The target is a NIPSNAP domain-containing protein from the PVC group of bacteria, and the sequence shown may be only one domain of it.

Target sequence: MSRIVSIHEYELRPGVDPAEFERAVLRYWGEGRPHLPGLEDRWLLKGIKGHRCGRYAAVWIYRDRVSWEAVWGPPDRPVDRRGYPPEWIAWEEFIGQFLDRDPDRIVFSVYEVCR

The binder is a nanobody, and its residues, like the target's, are numbered sequentially along the chain shown.

Starting nanobody sequence: QVQLVESGGGLVQAGGSLRLSCAASGNIFSISRMGWYRQTPGSQRELVATINSSGSNSAGNTNYVDSVKGRFTISGDNAKNTVYLQMSSLKPEDTAVYYCNLRGFLAHTGRAYDYWGQGTQVTVSS

Here is the predicted structure of the unmutated complex.
Amino acid sequence: MSRIVSIHEYELRPGVDPAEFERAVLRYWGEGRPHLPGLEDRWLLKGIKGHRCGRYAAVWIYRDRVSWEAVWGPPDRPVDRRGYPPEWIAWEEFIGQFLDRDPDRIVFSVYEVCR
Amino acid sequence: QVQLVESGGGLVQAGGSLRLSCAASGNIFSISRMGWYRQTPGSQRELVATINSSGSNSAGNTNYVDSVKGRFTISGDNAKNTVYLQMSSLKPEDTAVYYCNLRGFLAHTGRAYDYWGQGTQVTVSS
């Protein structure tokens, strides 16, 4: 079964200290939150080259498609906020204080590993 | 289904003030922008002001069309899923139907969706 990799590209609000953002995220995750079924790993990435240079992304790694769909719904019929896990809602409230949340600039992408 | 209900329009003398409200029900979006557009007969809807959703302990970013800067203020009340447009120093040129808009991004889809209210008339007499 193939792992699922979800990539959430972030844009920081003007005036947010990047080092503060990094520490806040890593502290939050260091407390084991959010807990999601089938989630195996999470990474905070900082771009070092290209159009994302100096910008952040979070990577969320799920065991398989079945586990991912059990939380988020199938790709063509995703759950909406009413069906989100409570820990994800808490995470969104936390991270949103650092982010420029523009529906036209937020990029969330989900990949299945080809192997 | 998302529904948007505008209120607060009406007739006002030039130089006066009005406060528009837009209450959203059934909002299913984790990331959204709400705002106001206006339209006169024979013209396309014109952006007036927008405000992005915010997380805890922060205010959302705002944007205004130049013709209203300094006169109109958009604000949000996350607890009520409501946005307000405080309109001051009104001019006859501000006469229009004002529409509330919600543009939502549904996480894990990569899609944005638009919703519109029915509109509220603002008439500014000279």

Every structure and every outcome below was computed, with binding effects judged from modelled complexes and the scores of their interfaces; none was measured.

The first round combined three substitutions in the nanobody: I to N at position 28 and I to K at position 31, both in CDR1, and S to D at position 58 in CDR2. I28 had packed against target D80 and R82 and shared a backbone hydrogen bond with R81. I31 had sat against target R101, P103, I106 and F108, while S58 made only slight contact. The triple variant came out far behind in the prediction, and the starting design remained the parent sequence. The model gave no reliable placement for the new residues. Putting a charged lysine among P103, I106 and F108 probably hurt, though the three effects cannot be separated.

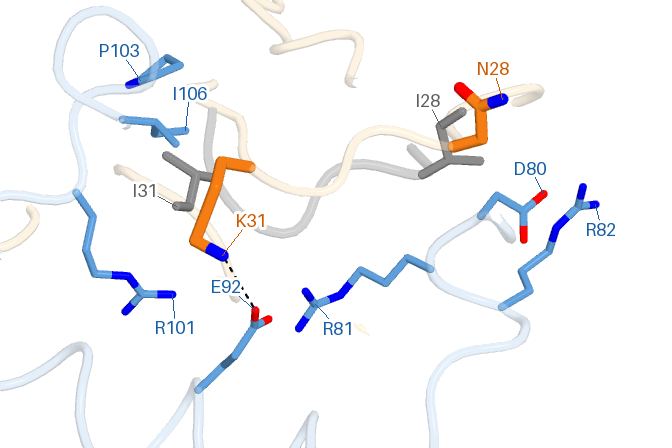
Close-up of I31K and I28N, with the old side chains gray, the new ones orange and target residues D80, R81, R82, E92, R101, P103 and I106 blue. Dashes in these pictures mark polar contacts in a single prediction; the discussion ignores those that don't recur across predictions.

Next came R to F at position 33, N to G at position 52 and S to I at position 58. R33, in CDR1, had formed salt bridges with target D102 and D104 and packed on P103; N52, in CDR2, had rested against target R101. By the score this variant was greatly inferior, so the parent sequence stood. Its new contacts could not be read with confidence. Phenylalanine carries no charge to pair with two aspartates, which likely contributed to the loss.

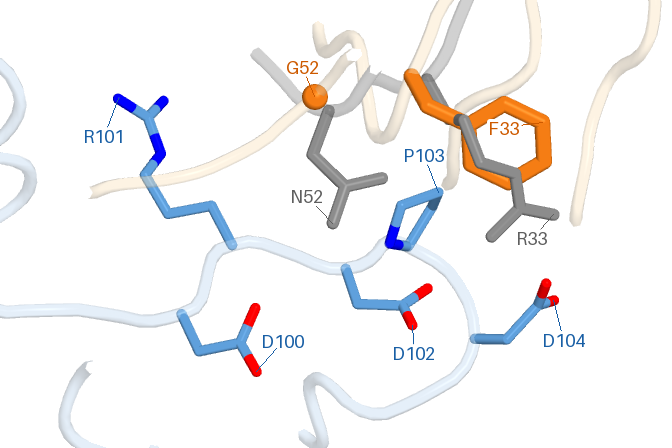
Close-up of R33F and N52G, laid onto the earlier design's pose, with target residues D100, R101, D102, P103 and D104.

Position 33 changed again in the following round, this time from R to Q, together with S to I at position 30 and S to Y at position 53. S30 had made a backbone hydrogen bond to target R101, and S53 had only grazed the same residue. A large reduction in affinity was expected, and the parent sequence was kept. No dependable interface emerged for the variant. Glutamine is polar but neutral, so the lost charge opposite D102 and D104 is again a plausible factor, alongside two bulkier neighbors.

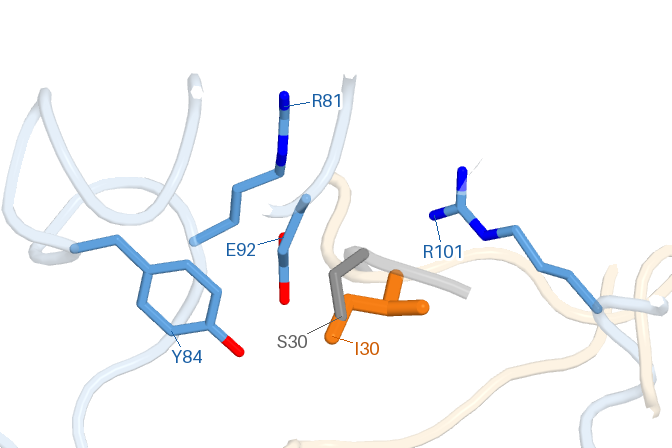
Close-up of S30I, laid onto the earlier design's pose, with target residues R81, Y84, E92 and R101.

The next pair was S to L at position 54 in CDR2 and T to I at position 109 in CDR3. S54 had given a backbone hydrogen bond to target R101, and T109 had packed on target P78. The double variant was plainly inferior by the score, and the parent sequence did not change. With the new side chains not placed reliably, the contacts do not explain the result; the larger, greasier leucine may have fitted poorly beside charged R101.

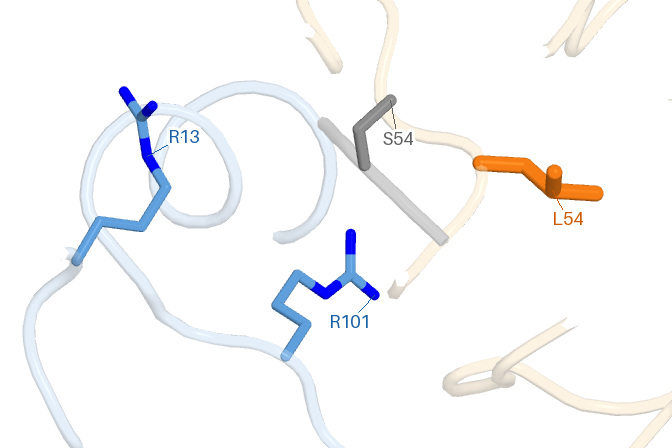
Close-up of S54L, with target residues R13 and R101.

A further round joined S to A at position 56 in CDR2 with R to Q at position 103 in CDR3. S56 had exchanged a backbone hydrogen bond with target E93. R103 had packed on target P103 and D104 and held a salt bridge to D104. The prediction put this variant far behind, leaving the parent sequence in place. What the new residues touched remained unclear. Loss of the positive charge facing D104 is the likelier culprit, since the contact at position 56 ran through the backbone, but the pair was never split.

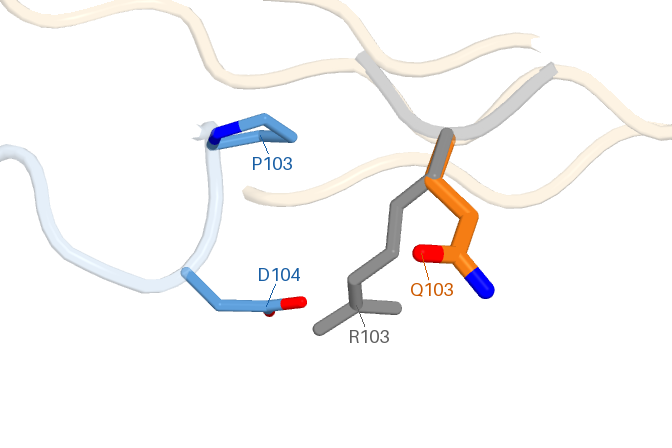
Close-up of R103Q, laid onto the earlier design's pose, with target residues P103 and D104.

S to P at position 30 was then paired with L to F at position 106. The serine still offered its backbone hydrogen bond to target R101, and L106, in CDR3, packed on target D80. Affinity was expected to fall sharply, and the parent sequence was retained. The modelled contacts were too uncertain to interpret. Proline is a rigid residue that may have disturbed the CDR1 loop, although the larger aromatic ring at 106 could equally have played a part.

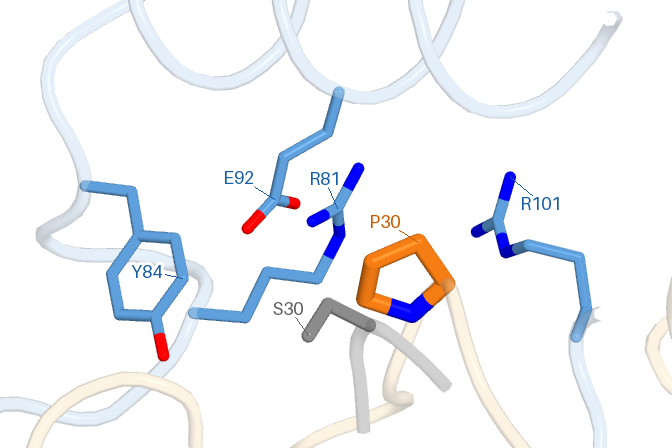
Close-up of S30P, with target residues R81, Y84, E92 and R101.

Position 30 was also changed from S to L, alongside G to R at position 55 in CDR2. G55 had lain close to target E93, G96, Q97 and R101 without substantial contact with any of them. This variant came out clearly behind, though not by the widest margin seen so far, and the parent sequence carried on. Its binding pose was not settled. A long, positively charged side chain near target R101 may have been unwelcome, even with E93 close by; leucine's share is unknown.

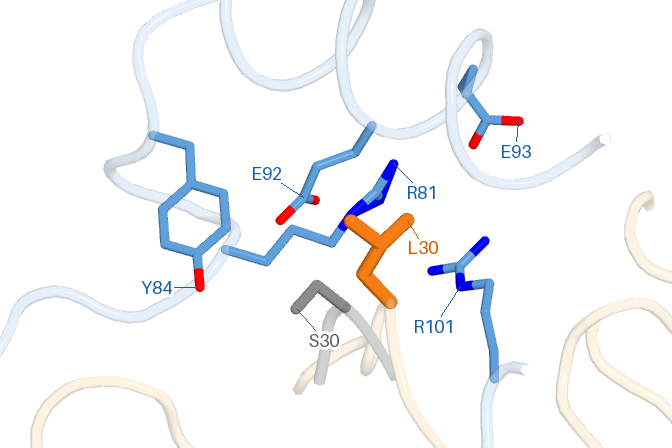
Close-up of S30L, laid onto the earlier design's pose, with target residues R81, Y84, E92, E93 and R101.

Another CDR1 pair followed: I to P at position 28 and R to E at position 33. The isoleucine had its packing on target D80 and R82 and its backbone bond with R81; the arginine had its salt bridges to D102 and D104. By the score the variant was inferior by a large margin, and the parent sequence remained. No trustworthy new contacts were available. Glutamate would set a negative charge against two aspartates, a likely source of repulsion.

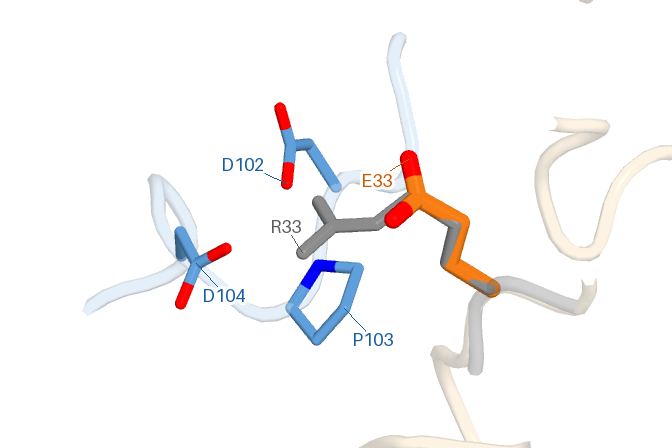
Close-up of R33E, laid onto the earlier design's pose, with target residues D102, P103 and D104.

The next round brought S to A at position 32 in CDR1, S to N at position 58 in CDR2 and H to G at position 108 in CDR3. S32 had lightly touched target R101 and P103, S58 had brushed R13, G96 and Q97, and H108 had packed on W68 and W72. This combination was expected to enhance affinity, and it became the new parent sequence. G108 kept only light contact with the two tryptophans and P78, A32 met only P103, and N58 had no steady partner. N27 now packed on target D80, but other contacts were lost, so the contact list does not account for the gain or show which substitution produced it.

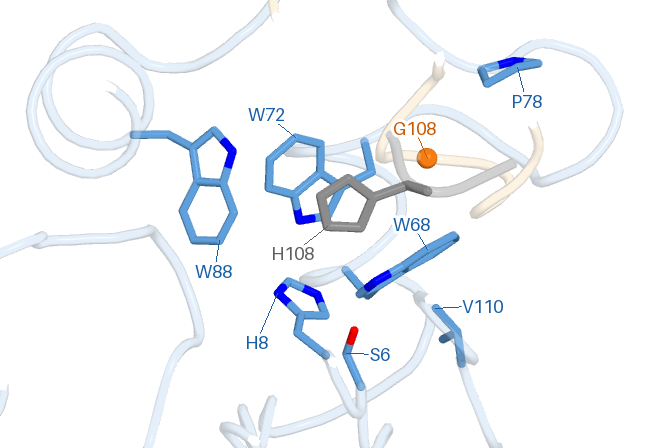
Close-up of H108G, with target residues S6, H8, W68, W72, P78, W88 and V110.

On this new parent, R to K at position 103 was combined with L to Y at position 106. R103 still packed on target P103 and D104 and kept its salt bridge to D104, and L106 still lay against D80. The double variant fell far behind in the prediction and was not carried forward. Its interface was not resolved. Lysine preserves the positive charge, so charge alone cannot explain the drop; the larger, more polar tyrosine may have contributed.

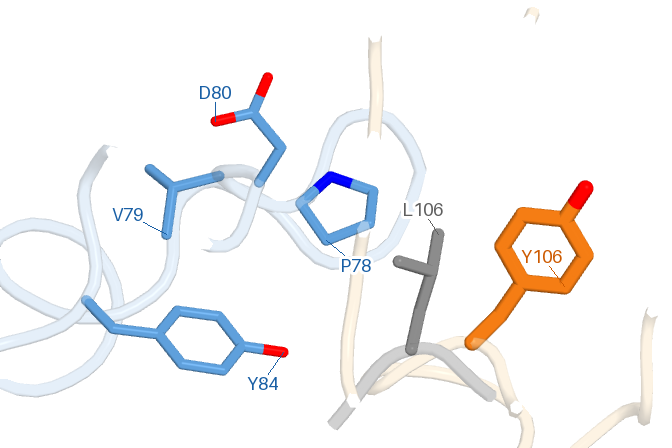
Close-up of L106Y, with target residues P78, V79, D80 and Y84.

The same R to K change at position 103 then appeared with G to V at position 26, in CDR1. G26 had sat lightly beside target D80 and R82. Predicted affinity again dropped heavily, and the parent sequence held. The new contacts were once more unreadable. Lysine has now accompanied two large losses, which hints that arginine's broader head group matters here, but valine's added bulk at 26 clouds the comparison.

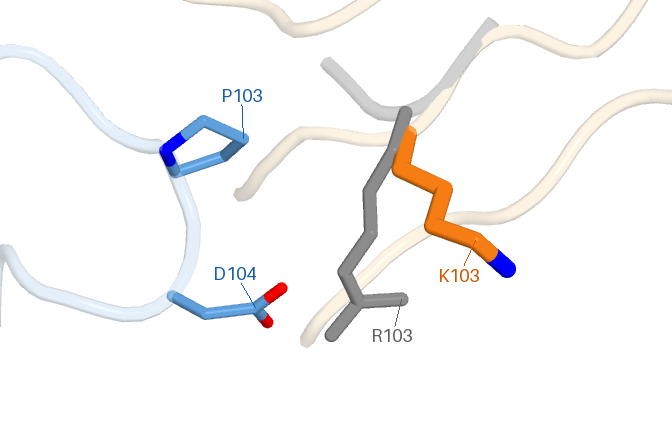
Close-up of R103K, laid onto the earlier design's pose, with target residues P103 and D104.

Two conservative substitutions came next, S to T at position 30 and I to V at position 31. In the current parent, S30 packed on target R81 and hydrogen-bonded to E92, while I31 packed on R101 and P103. Despite their modest size, the changes left the variant greatly inferior by the score, and the parent sequence was unchanged. No firm pose was available to explain why. Valine is smaller than isoleucine and may have filled the space less well, but threonine may have mattered too.

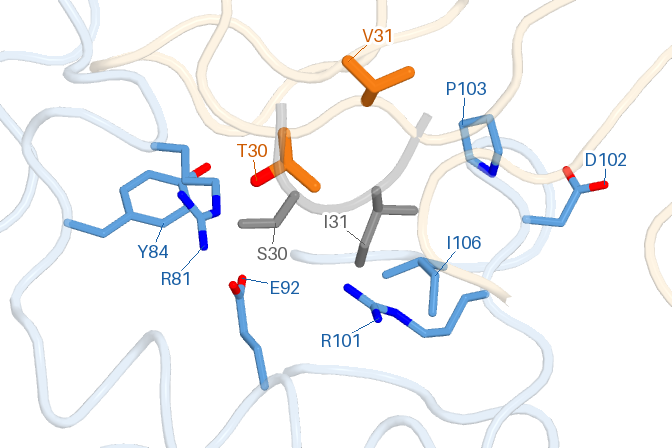
Close-up of S30T and I31V, laid onto the earlier design's pose, with target residues R81, Y84, E92, R101, D102, P103 and I106.

G to D at position 26 was next tried with G to V at position 108. Both glycines had made only light contact, the first with target D80 and R82, the second with W68, W72 and P78. The prediction placed the variant plainly behind, so the parent sequence stayed. Here the contacts could be read: V108 packed on P78, D26 lightly touched R82, and S54 gained a hydrogen bond to R101. Those additions did not pay off overall, perhaps because D26 brought a negative charge close to target D80.

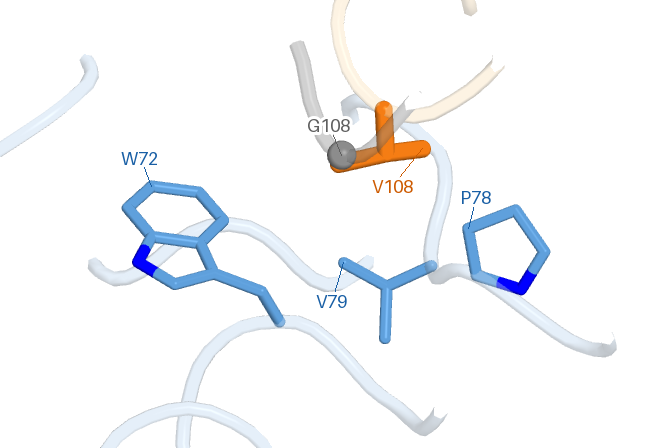
Close-up of G108V, with target residues W72, P78 and V79.

A further pair was N to Q at position 27 in CDR1 and R to I at position 103. N27 had packed on target D80, and R103 had kept its partners P103 and D104. Affinity was expected to drop by a large amount, and the parent sequence was preserved. The model did not fix the new residues in place. Isoleucine cannot form a salt bridge with D104, which probably weighed against it, whatever the longer glutamine did.

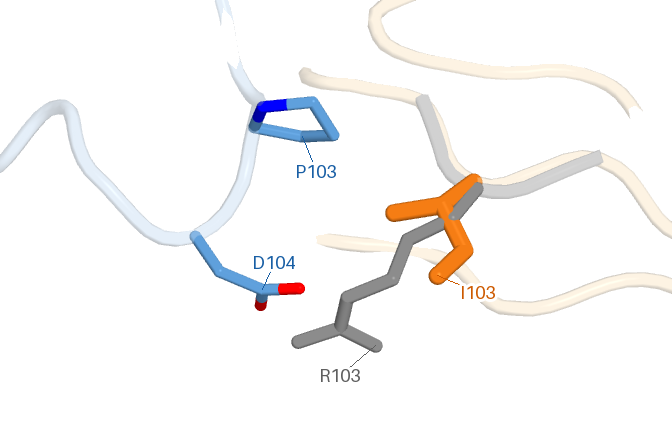
Close-up of R103I, laid onto the earlier design's pose, with target residues P103 and D104.

The round after that paired A to W at position 32 with S to G at position 56. A32 had lightly met target P103, and S56 had hydrogen-bonded to E93. This variant came out ahead and became the parent sequence. W32 made light contact with both R101 and P103, and G56 held E93 through backbone hydrogen bonds. Glycine can do this because no side chain is needed, and the broad tryptophan may have added some cover, though the gain belongs to the pair.

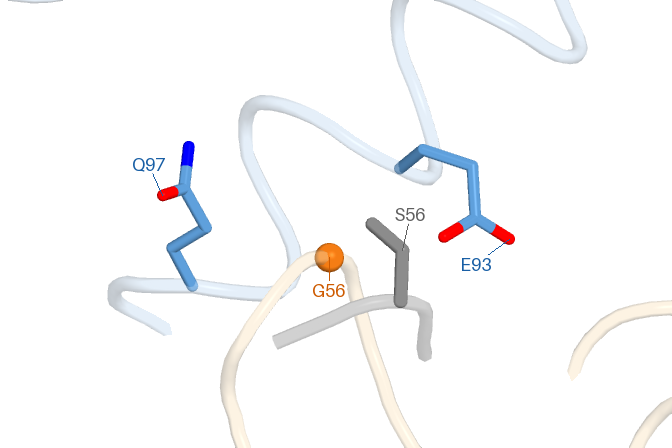
Close-up of S56G, with target residues E93 and Q97.

N to I at position 52 was then joined by S to G at position 54. N52 had lightly touched target D100, R101 and D102, and S54 had made a backbone hydrogen bond to R101. The variant was superior by the score and took over as the parent sequence. I52 packed on R101 and D102, and A112 gained packing on P103, while G54 lost its steady contact. The extra packing from the larger isoleucine may have outweighed the lost hydrogen bonds, but the two substitutions were not tested apart.

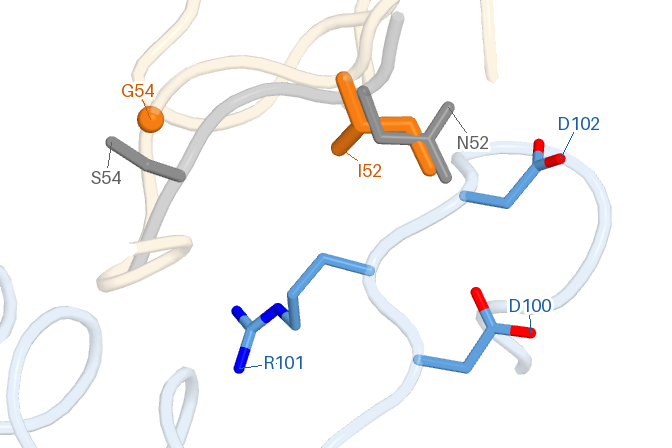
Close-up of N52I and S54G, with target residues D100, R101 and D102.

That variant was the best of the run, and it was predicted to bind far better than the starting design.

Final nanobody sequence: QVQLVESGGGLVQAGGSLRLSCAASGNIFSIWRMGWYRQTPGSQRELVATIISGGGNNAGNTNYVDSVKGRFTISGDNAKNTVYLQMSSLKPEDTAVYYCNLRGFLAGTGRAYDYWGQGTQVTVSS

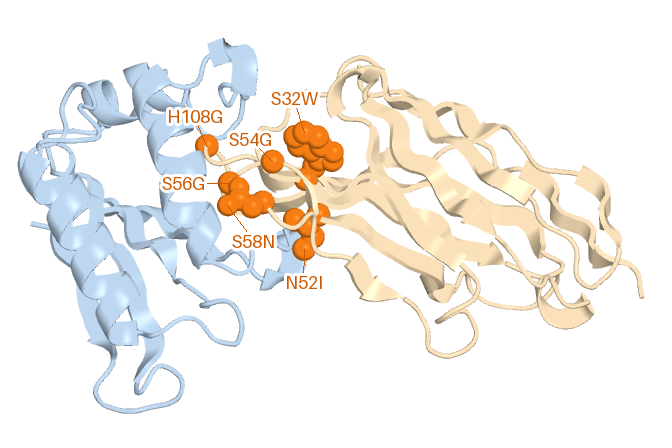
The whole final complex, with the target pale blue, the nanobody pale orange and the side chains that differ from the start shown as orange spheres.

Taken together, the predictions favor a binder that meets the target's acidic stretch with arginines. R33 faces D102 and D104, and R103 faces D104; every replacement tried at either position accompanied a large loss, including lysine at 103, although always with another change. They also favor isoleucine at 28 and 31, near D80 and R81 and near R101 and I106 respectively, and a small serine at 30, beside R81, Y84 and E92. In CDR2, isoleucine at 52 suits the surface of R101 and D102, and glycine at 56 can hold E93 through its backbone. Glycine at 54 and 108 and tryptophan at 32 came with gains, but their separate worth is unproven. The things to avoid are a negative charge facing D102 and D104, a lysine at position 31, and added bulk at positions 26, 30 and 55, with the caution that each of these was seen only in combination.